Q: The target is a cysteine-rich secretory protein family protein from Corynebacterium.

Its sequence: MAPLATKFIDAPTANATEAQEELHVADADYATSTSAAPSTASTINMDQEILEATNKARAAEGLDPVELNAEMSSDSTTYAQFMSSTKTFEHAEGNFSENIAKSTTKKTAEQLVQDWLDSPGHRANIMDKDVTMMGAGVVHDDNGTHAVQRFF

The starting minibinder: MDEIGAGNEPDDDRRVRINKDLSVRERFRESLEARLAQARRHYEEAIRDGDEEKARAVREVMDFLIAQLRR

Computed backbone of the complex, before any changes:
């Protein structure tokens, strides 16, 4: 049933892409002056913010950075939406390590990653030397915050 | 469940679920298949429980995964 998958992919991706393009076009060379870019409007960049916090922690332990993959993030976001919509909180099955989180409050990427780092099992997933890529997704809605981080 | 860690699964699947003999692309595709099987079980549970809202949400996930596997 292609329509449901197409509908889901088009809606979230189109909104995130348009907002991101509009922002980046305006600030292409601002990066050197914007040390204060903790953008709370960057829900479209939550996977990138989670990646940055993750790689900061990995670098502090002497590990290679992981790379972000948009398709893996799309799948992670879909699963976060599933958990929110169904009020389910459980790991997805698959050939990946996974960190998940649920909160009644809105969380920043830095808060999510720090909370995972403070948990030995979740920290072990972040510090795995054998993974090379990451996807992440965060959903904020009336059912709270649901976050997914996966390593491949 | 308002906190990360305390209410989360004690869930370090560590490296048991990562097959290092496969490429990242192969592992991701294999993961889509596993997630589809899991979603099918959730769907059967939702139908058994008469939970129409959950069944609809799971059906959307299943359709998304099927579309990804066709690519």
């Amino acid at each position: 049933m292609a329509p449901l998958a197409t509908k889901f992919i088009d809606a979230p991706t189109a909104n995130a892409t348009e907002a991101q393009e509009e922002l980046h076009v305006a600030d292409a060379d601002y990066a050197t002056s914007t040390s204060a870019a903790p953008s709370t409007a960057s829900t479209i960049n939550m996977d990138q913010e989670i990646l940055e916090a993750t790689n900061k922690a990995r670098a502090a332990e002497g590990l290679d950075p992981v790379e972000l993959n948009a398709e893996m993030s799309s799948d992670s976001t879909t699963y976060a939406q599933f958990m929110s919509s169904t009020k389910t909180f459980e790991h997805a099955e698959g050939n990946f390590s996974e960190n998940i989180a649920k909160s009644t409050t809105k969380k920043t990427a830095e808060q999510l990653v720090q909370d995972w780092l403070d948990s030995p099992g979740h920290r072990a997933n972040i510090m795995d030397k054998d993974v090379t890529m990451m996807g992440a997704g965060v959903v904020h809605d009336d059912n709270g915050t649901h976050a997914v981080q996966r390593f491949f | 469940m308002d906190e990360i860690g305390a209410g989360n699964e004690p869930d370090d699947d560590r490296r048991v679920r990562i097959n290092k003999d496969l490429s990242v692309r192969e592992r991701f595709r294999e993961s889509l298949e596993a997630r589809l099987a899991q979603a099918r079980r959730h769907y059967e549970e939702a139908i058994r429980d008469g939970d129409e809202e959950k069944a609809r949400a799971v059906r959307e996930v299943m359709d998304f995964l099927i579309a990804q596997l066709r690519r």

A: Every structure and outcome here is a prediction, not a measurement.

Q: Binder Val24, in the first helix, rests against target Met133. Does V24P loosen the binder's hold?

A: No, the predicted hold becomes firmer, and this mutant becomes the reference. Pro24 keeps that contact and adds target Phe152, as does binder Arg27. The compact ring probably fits this hydrophobic patch more closely.

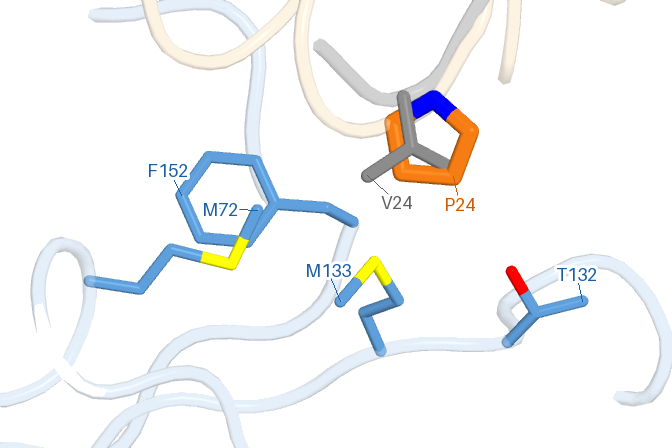
V24P near target Met133 and Phe152, with the old side chain gray, the new one orange and target residues blue. In every panel, a dashed line is a polar contact in that particular model; the discussion ignores those that don't recur across predictions.

Q: Binder Met1 hydrogen-bonds through its backbone to target Thr104, while Arg27 touches target Asn95 and Phe152, bonding to the latter's backbone. Could M1S with R27Y weaken the interaction?

A: Yes, it likely weakens it greatly, so the reference stays. Ser1 keeps its bond. Tyr27 adds target Met72 and Phe96 but loses the backbone bond, and the binder shifts, giving up contacts with target Asp130 and Met133. The bulky ring is the likelier culprit, though it isn't tested alone.

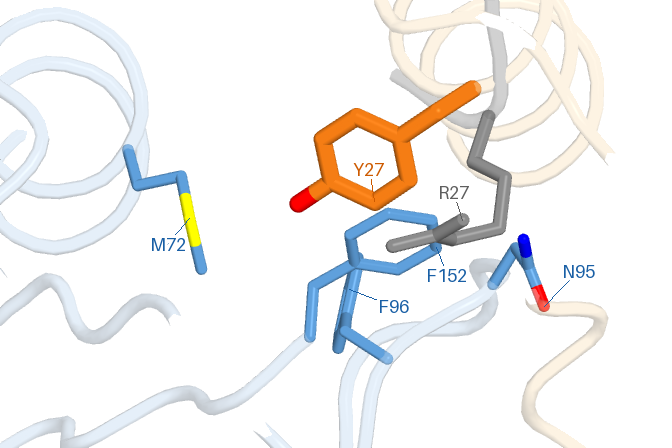
R27Y among target Met72, Asn95, Phe96 and Phe152.

Q: In the binder's second helix, Lys54 meets target Thr86 and Gln68 grazes target Glu71. What's the effect of K54E with Q68N?

A: Negative, by prediction, so neither is kept. Glu54 still meets Thr86, Asn68 has no stable partner, and binder Arg35 leaves target Tyr79. Either the reversed charge or the shorter reach could be responsible.

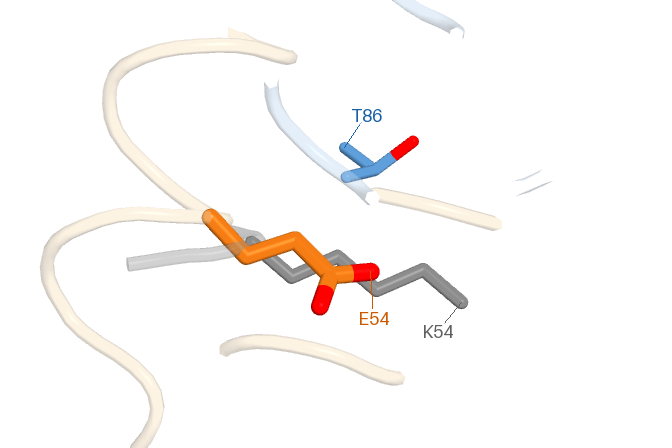
K54E beside target Thr86.

Q: Binder Pro24 sits on target Met133 and Phe152, while Glu45, in the same helix, has no lasting contact. Do P24I and E45R reduce the hold?

A: Yes, the predicted hold drops sharply, and both are discarded. The binder can't be placed reliably, so there are no contacts to explain the loss.

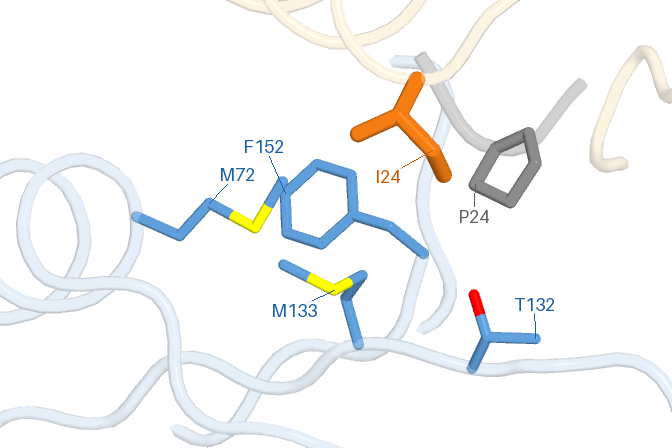
P24I with target Met72, Met133 and Phe152.

Q: Binder Asp13 lies unengaged in a loop, and Arg27 bonds to the backbone of target Phe152. Could D13S with R27K weaken the interaction?

A: Yes, it likely does, and the reference stands. Ser13 reaches target Gly121 and His122, but Lys27 loses the backbone bond and target Asn95, while binder Pro24 and Phe28 come off Phe152. Losing arginine's branched hydrogen-bonding tip may outweigh the loop's gains.

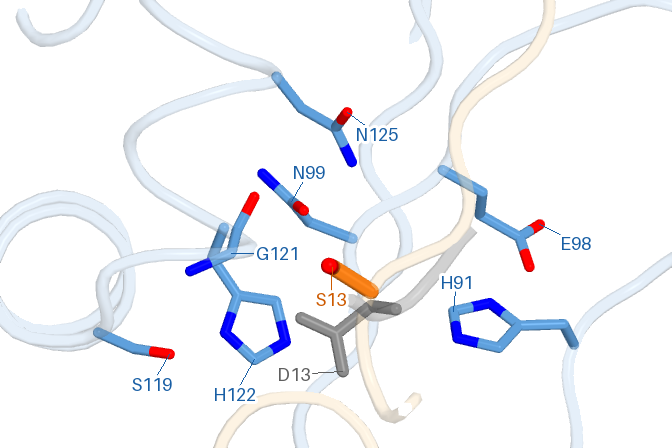
D13S near target Gly121 and His122.

Q: Binder Asp12, in that loop, also lacks a steady partner. How does D12N affect binding?

A: Neutral, as modelled, and it isn't adopted. Asn12 finds no partner either, suggesting that this charge matters little.

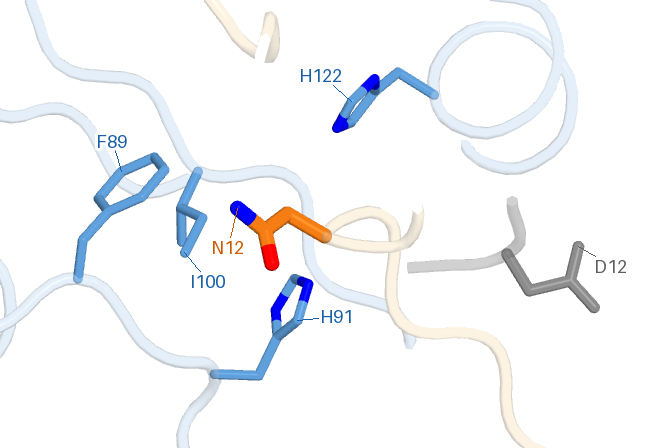
D12N near target His91 and His122.

Q: Binder loop residue Glu3 lies against target Lys102, their backbones hydrogen-bonded. Does E3M reduce the hold?

A: No, the predicted hold is about the same, and Glu3 stays. Met3 loses the packing but keeps the backbone bond, which presumably depends little on the side chain.

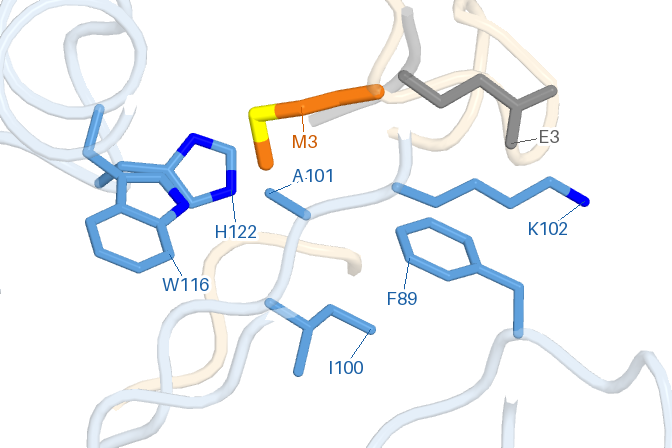
E3M near target Ala101 and Lys102.

Q: In the binder's loop, Ala6 just brushes target His122, and Asp13 remains unengaged. Could A6R with D13G weaken the interaction?

A: Unlikely; it should strengthen it, and both enter the reference. Arg6 lies against target Phe89, and the Gly13 backbone bonds to His122. Binder Asp12 gains target Gly121, and Arg15 gains target Ala124 and Asp128, though binder Arg71 loses its salt bridge to target Glu71. Glycine's flexibility may let the loop settle closer, but neither change can be credited alone.

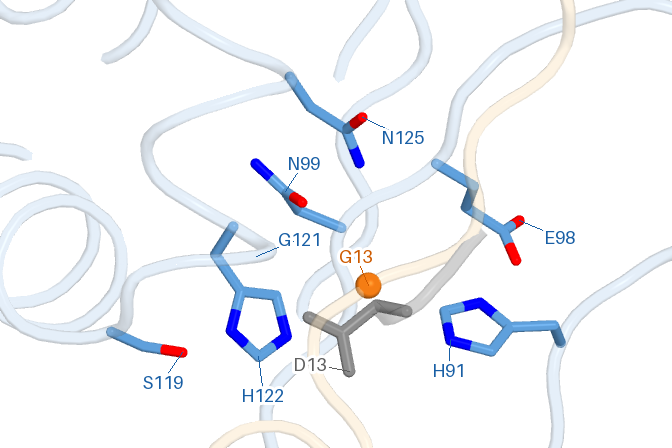
D13G near target Gly121, His122 and Asn125.

Q: Glu30, in the binder's first helix, hydrogen-bonds to target Asn95. What does E30N do?

A: Neutral is the prediction, so Glu30 remains. The shorter Asn30 loses the bond and the binder shifts, which suggests this bond is dispensable.

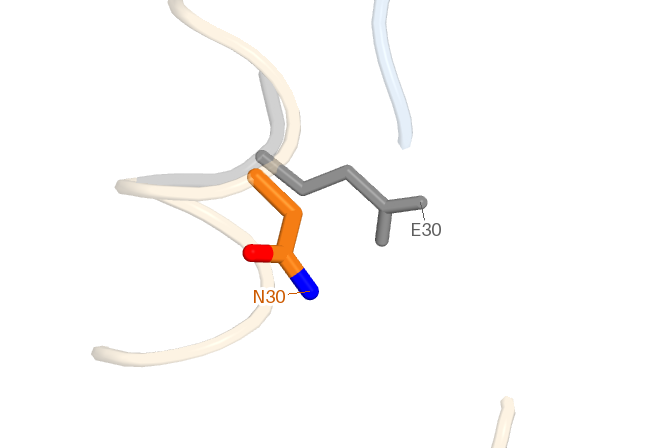
E30N, with no target residue close enough to draw.

Q: Binder loop residue Asn8 has no stable contact, while Phe28, in the first helix, nestles among target Glu71, Met72, Asp75 and Phe152. Do N8K and F28Y loosen the hold?

A: No, the computed hold becomes firmer, making this the reference. Tyr28 keeps most of that packing and hydrogen-bonds to Asp75, while Lys8 only skims target Phe89. A ring with a hydroxyl plausibly suits this partly hydrophobic, partly acidic site, although its contribution isn't isolated.

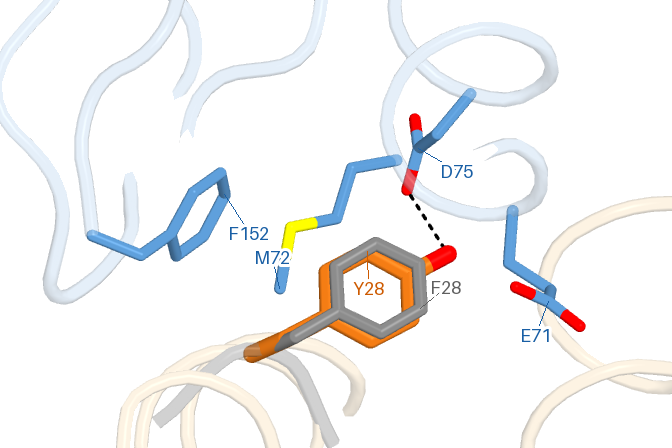
F28Y among target Glu71, Met72, Asp75 and Phe152.

Q: Binder Arg35, in the first helix, forms a salt bridge with target Asp75 and touches target Phe96, but sits near the target's positive Arg150. Could R35E weaken the interaction?

A: Yes, a large loss is expected, so Arg35 stays. Glu35 pairs with Arg150 and touches target Ala92, but the Asp75 bridge goes, the binder moves, and its Pro24 leaves target Met133. The original bridge seems worth more than relieving the repulsion.

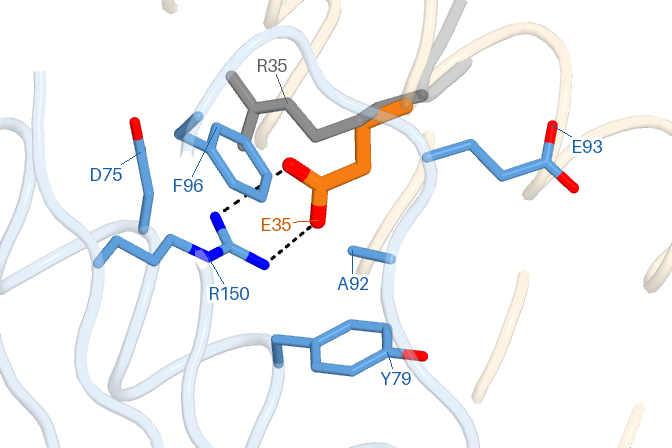
R35E with target Asp75, Phe96 and Arg150.

Q: In the binder's second helix, Lys54 meets target Thr86, and Ala57 lightly touches target Ser85 and Thr86. What's the effect of K54E with A57N?

A: Strongly negative, in the prediction, and neither is kept. The binder shifts, yet the local contacts persist and don't explain the loss. Both mutants carrying K54E fare worse, which casts suspicion on it without proving it harmful.

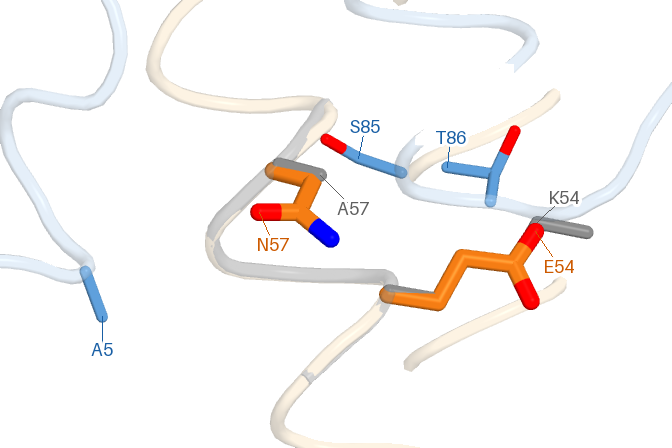
A57N and K54E near target Ser85 and Thr86.

Q: Met1, at the binder's tip, now has no steady contact. Does M1V reduce the hold?

A: Yes, the modelled hold is reduced, so Met1 stays. The Val1 backbone bonds to target Thr104 and binder Ile4 reaches target His122, gains that leave the decline unexplained.

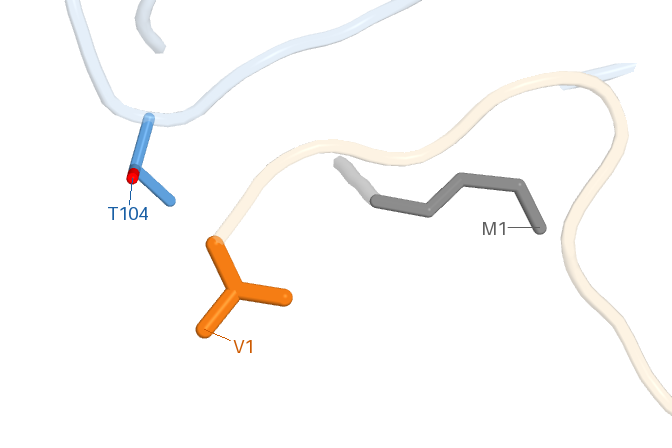
M1V beside target Thr104.

Q: Binder loop residue Ile18 leans on target Asp130 and Val131. Could I18V weaken the interaction?

A: Unlikely; it should stay similar, and the reference is unchanged. Val18 keeps only Asp130, but as the binder shifts, its Arg15 and Val16 meet target Asp128 and Asn95, respectively. These gains may offset the losses, which include a backbone bond to target His122.

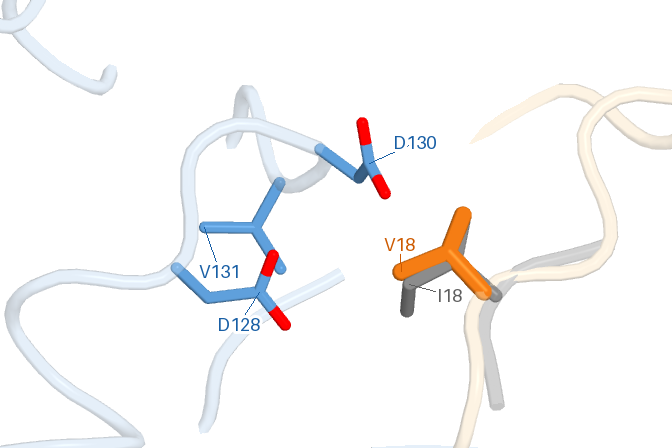
I18V near target Asp128, Asp130 and Val131.

Q: Ala34, in the binder's first helix, hardly reaches target Glu93. What's the effect of A34V?

A: Positive, as computed, and it joins the reference. Val34 now rests against Glu93, its extra methyl groups probably filling a small gap beside the glutamate's carbon chain.

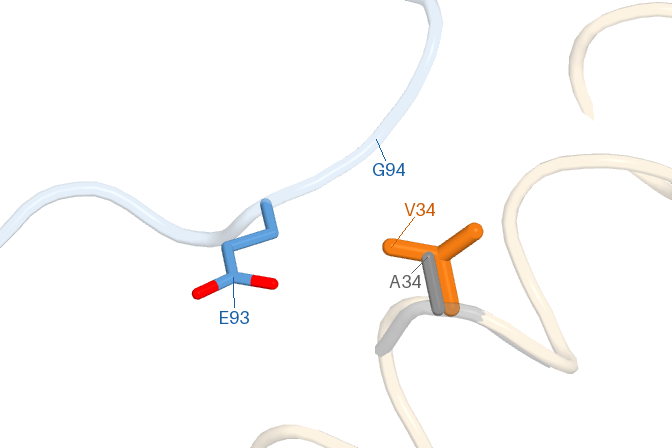
A34V beside target Glu93 and Gly94.

Q: Binder loop residue Asn19 has no regular partner, and Pro24 covers target Met133 and Phe152. Do N19R and P24L reduce the hold?

A: Yes, the predicted hold is far weaker, and both are dropped. Arg19 remains unengaged, Leu24 trades Phe152 for target Met72, and the displaced binder loses packing on target Ala124, Asp130 and Asn95. As with isoleucine, a larger residue may fit less well than proline, though both come with a second change.

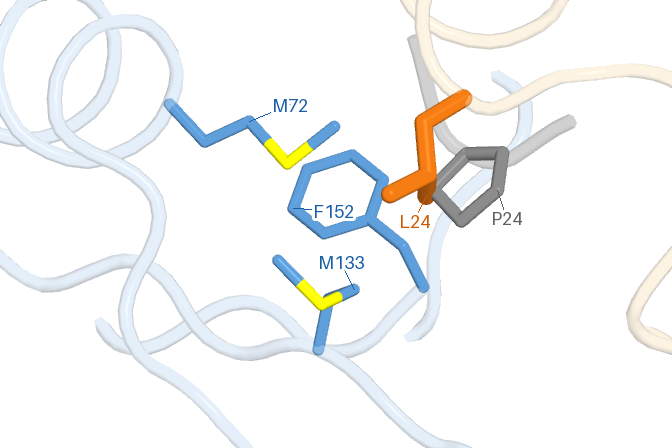
P24L among target Met72, Met133 and Phe152.

Q: Arg41, in the binder's first helix, forms a salt bridge with target Glu93. Could R41D weaken the interaction?

A: Yes, it likely weakens it, so Arg41 stays. Asp41 makes no lasting contact, and binder Ser31 loses its bond to the backbone of target Asn95. A short acid presumably cannot replace a long, positive partner for Glu93.

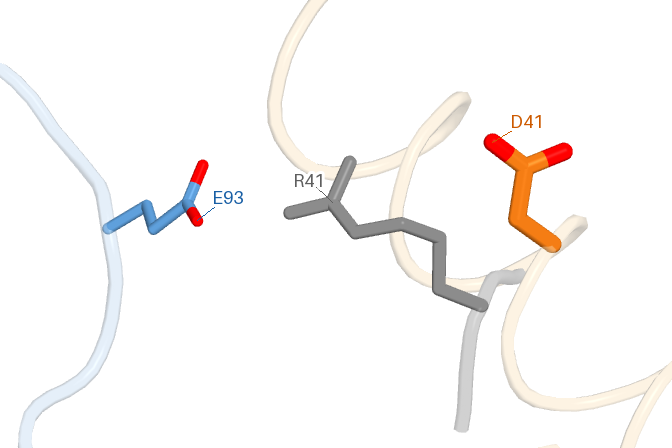
R41D near target Glu93.

Q: Which design comes out best overall?

A: The one carrying A6R, N8K, D13G, V24P, F28Y and A34V, which is predicted to bind far better than the start.

Its sequence: MDEIGRGKEPDDGRRVRINKDLSPRERYRESLEVRLAQARRHYEEAIRDGDEEKARAVREVMDFLIAQLRR

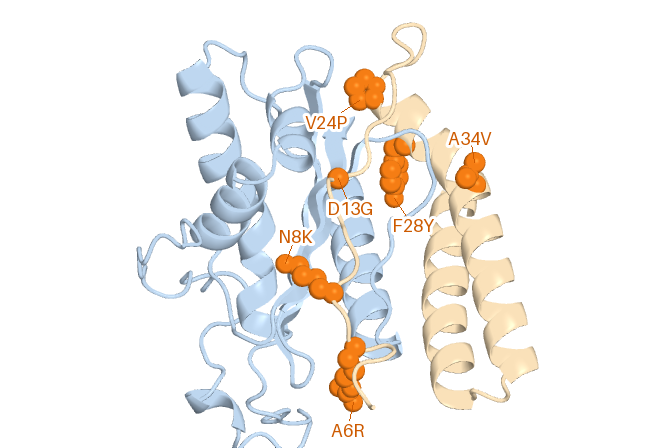
The whole final complex, with the target pale blue, the binder pale orange and the changed side chains as orange spheres.

Q: What does this target want from a binder?

A: The predictions favor a closely fitted first helix, with compact Pro24 on target Met133 and Phe152, and Val34 against target Glu93. They also favor an aromatic residue at binder position 28, probably tyrosine for its bond to target Asp75. Arginines suit positions 27, 35 and 41, where they engage the target's Phe152 backbone, Asp75 and Glu93, respectively.

The binder's loop appears to do best lying along target Gly121 and His122, perhaps helped by glycine at 13, introduced together with arginine at 6. The second helix supplies hydrophobic contacts, Val58 and Val61 on target Phe82 and Phe64 on target Thr78, though no mutant probes them. Binder positions 3, 12, 18 and 30 tolerate the changes tried.

The predictions disfavor acids at binder positions 35 and 41. Less certainly, since the changes come in pairs, they also disfavor an acid at 54, larger side chains at 24 and replacing Arg27. A new contact seldom seems to pay when it costs these anchors.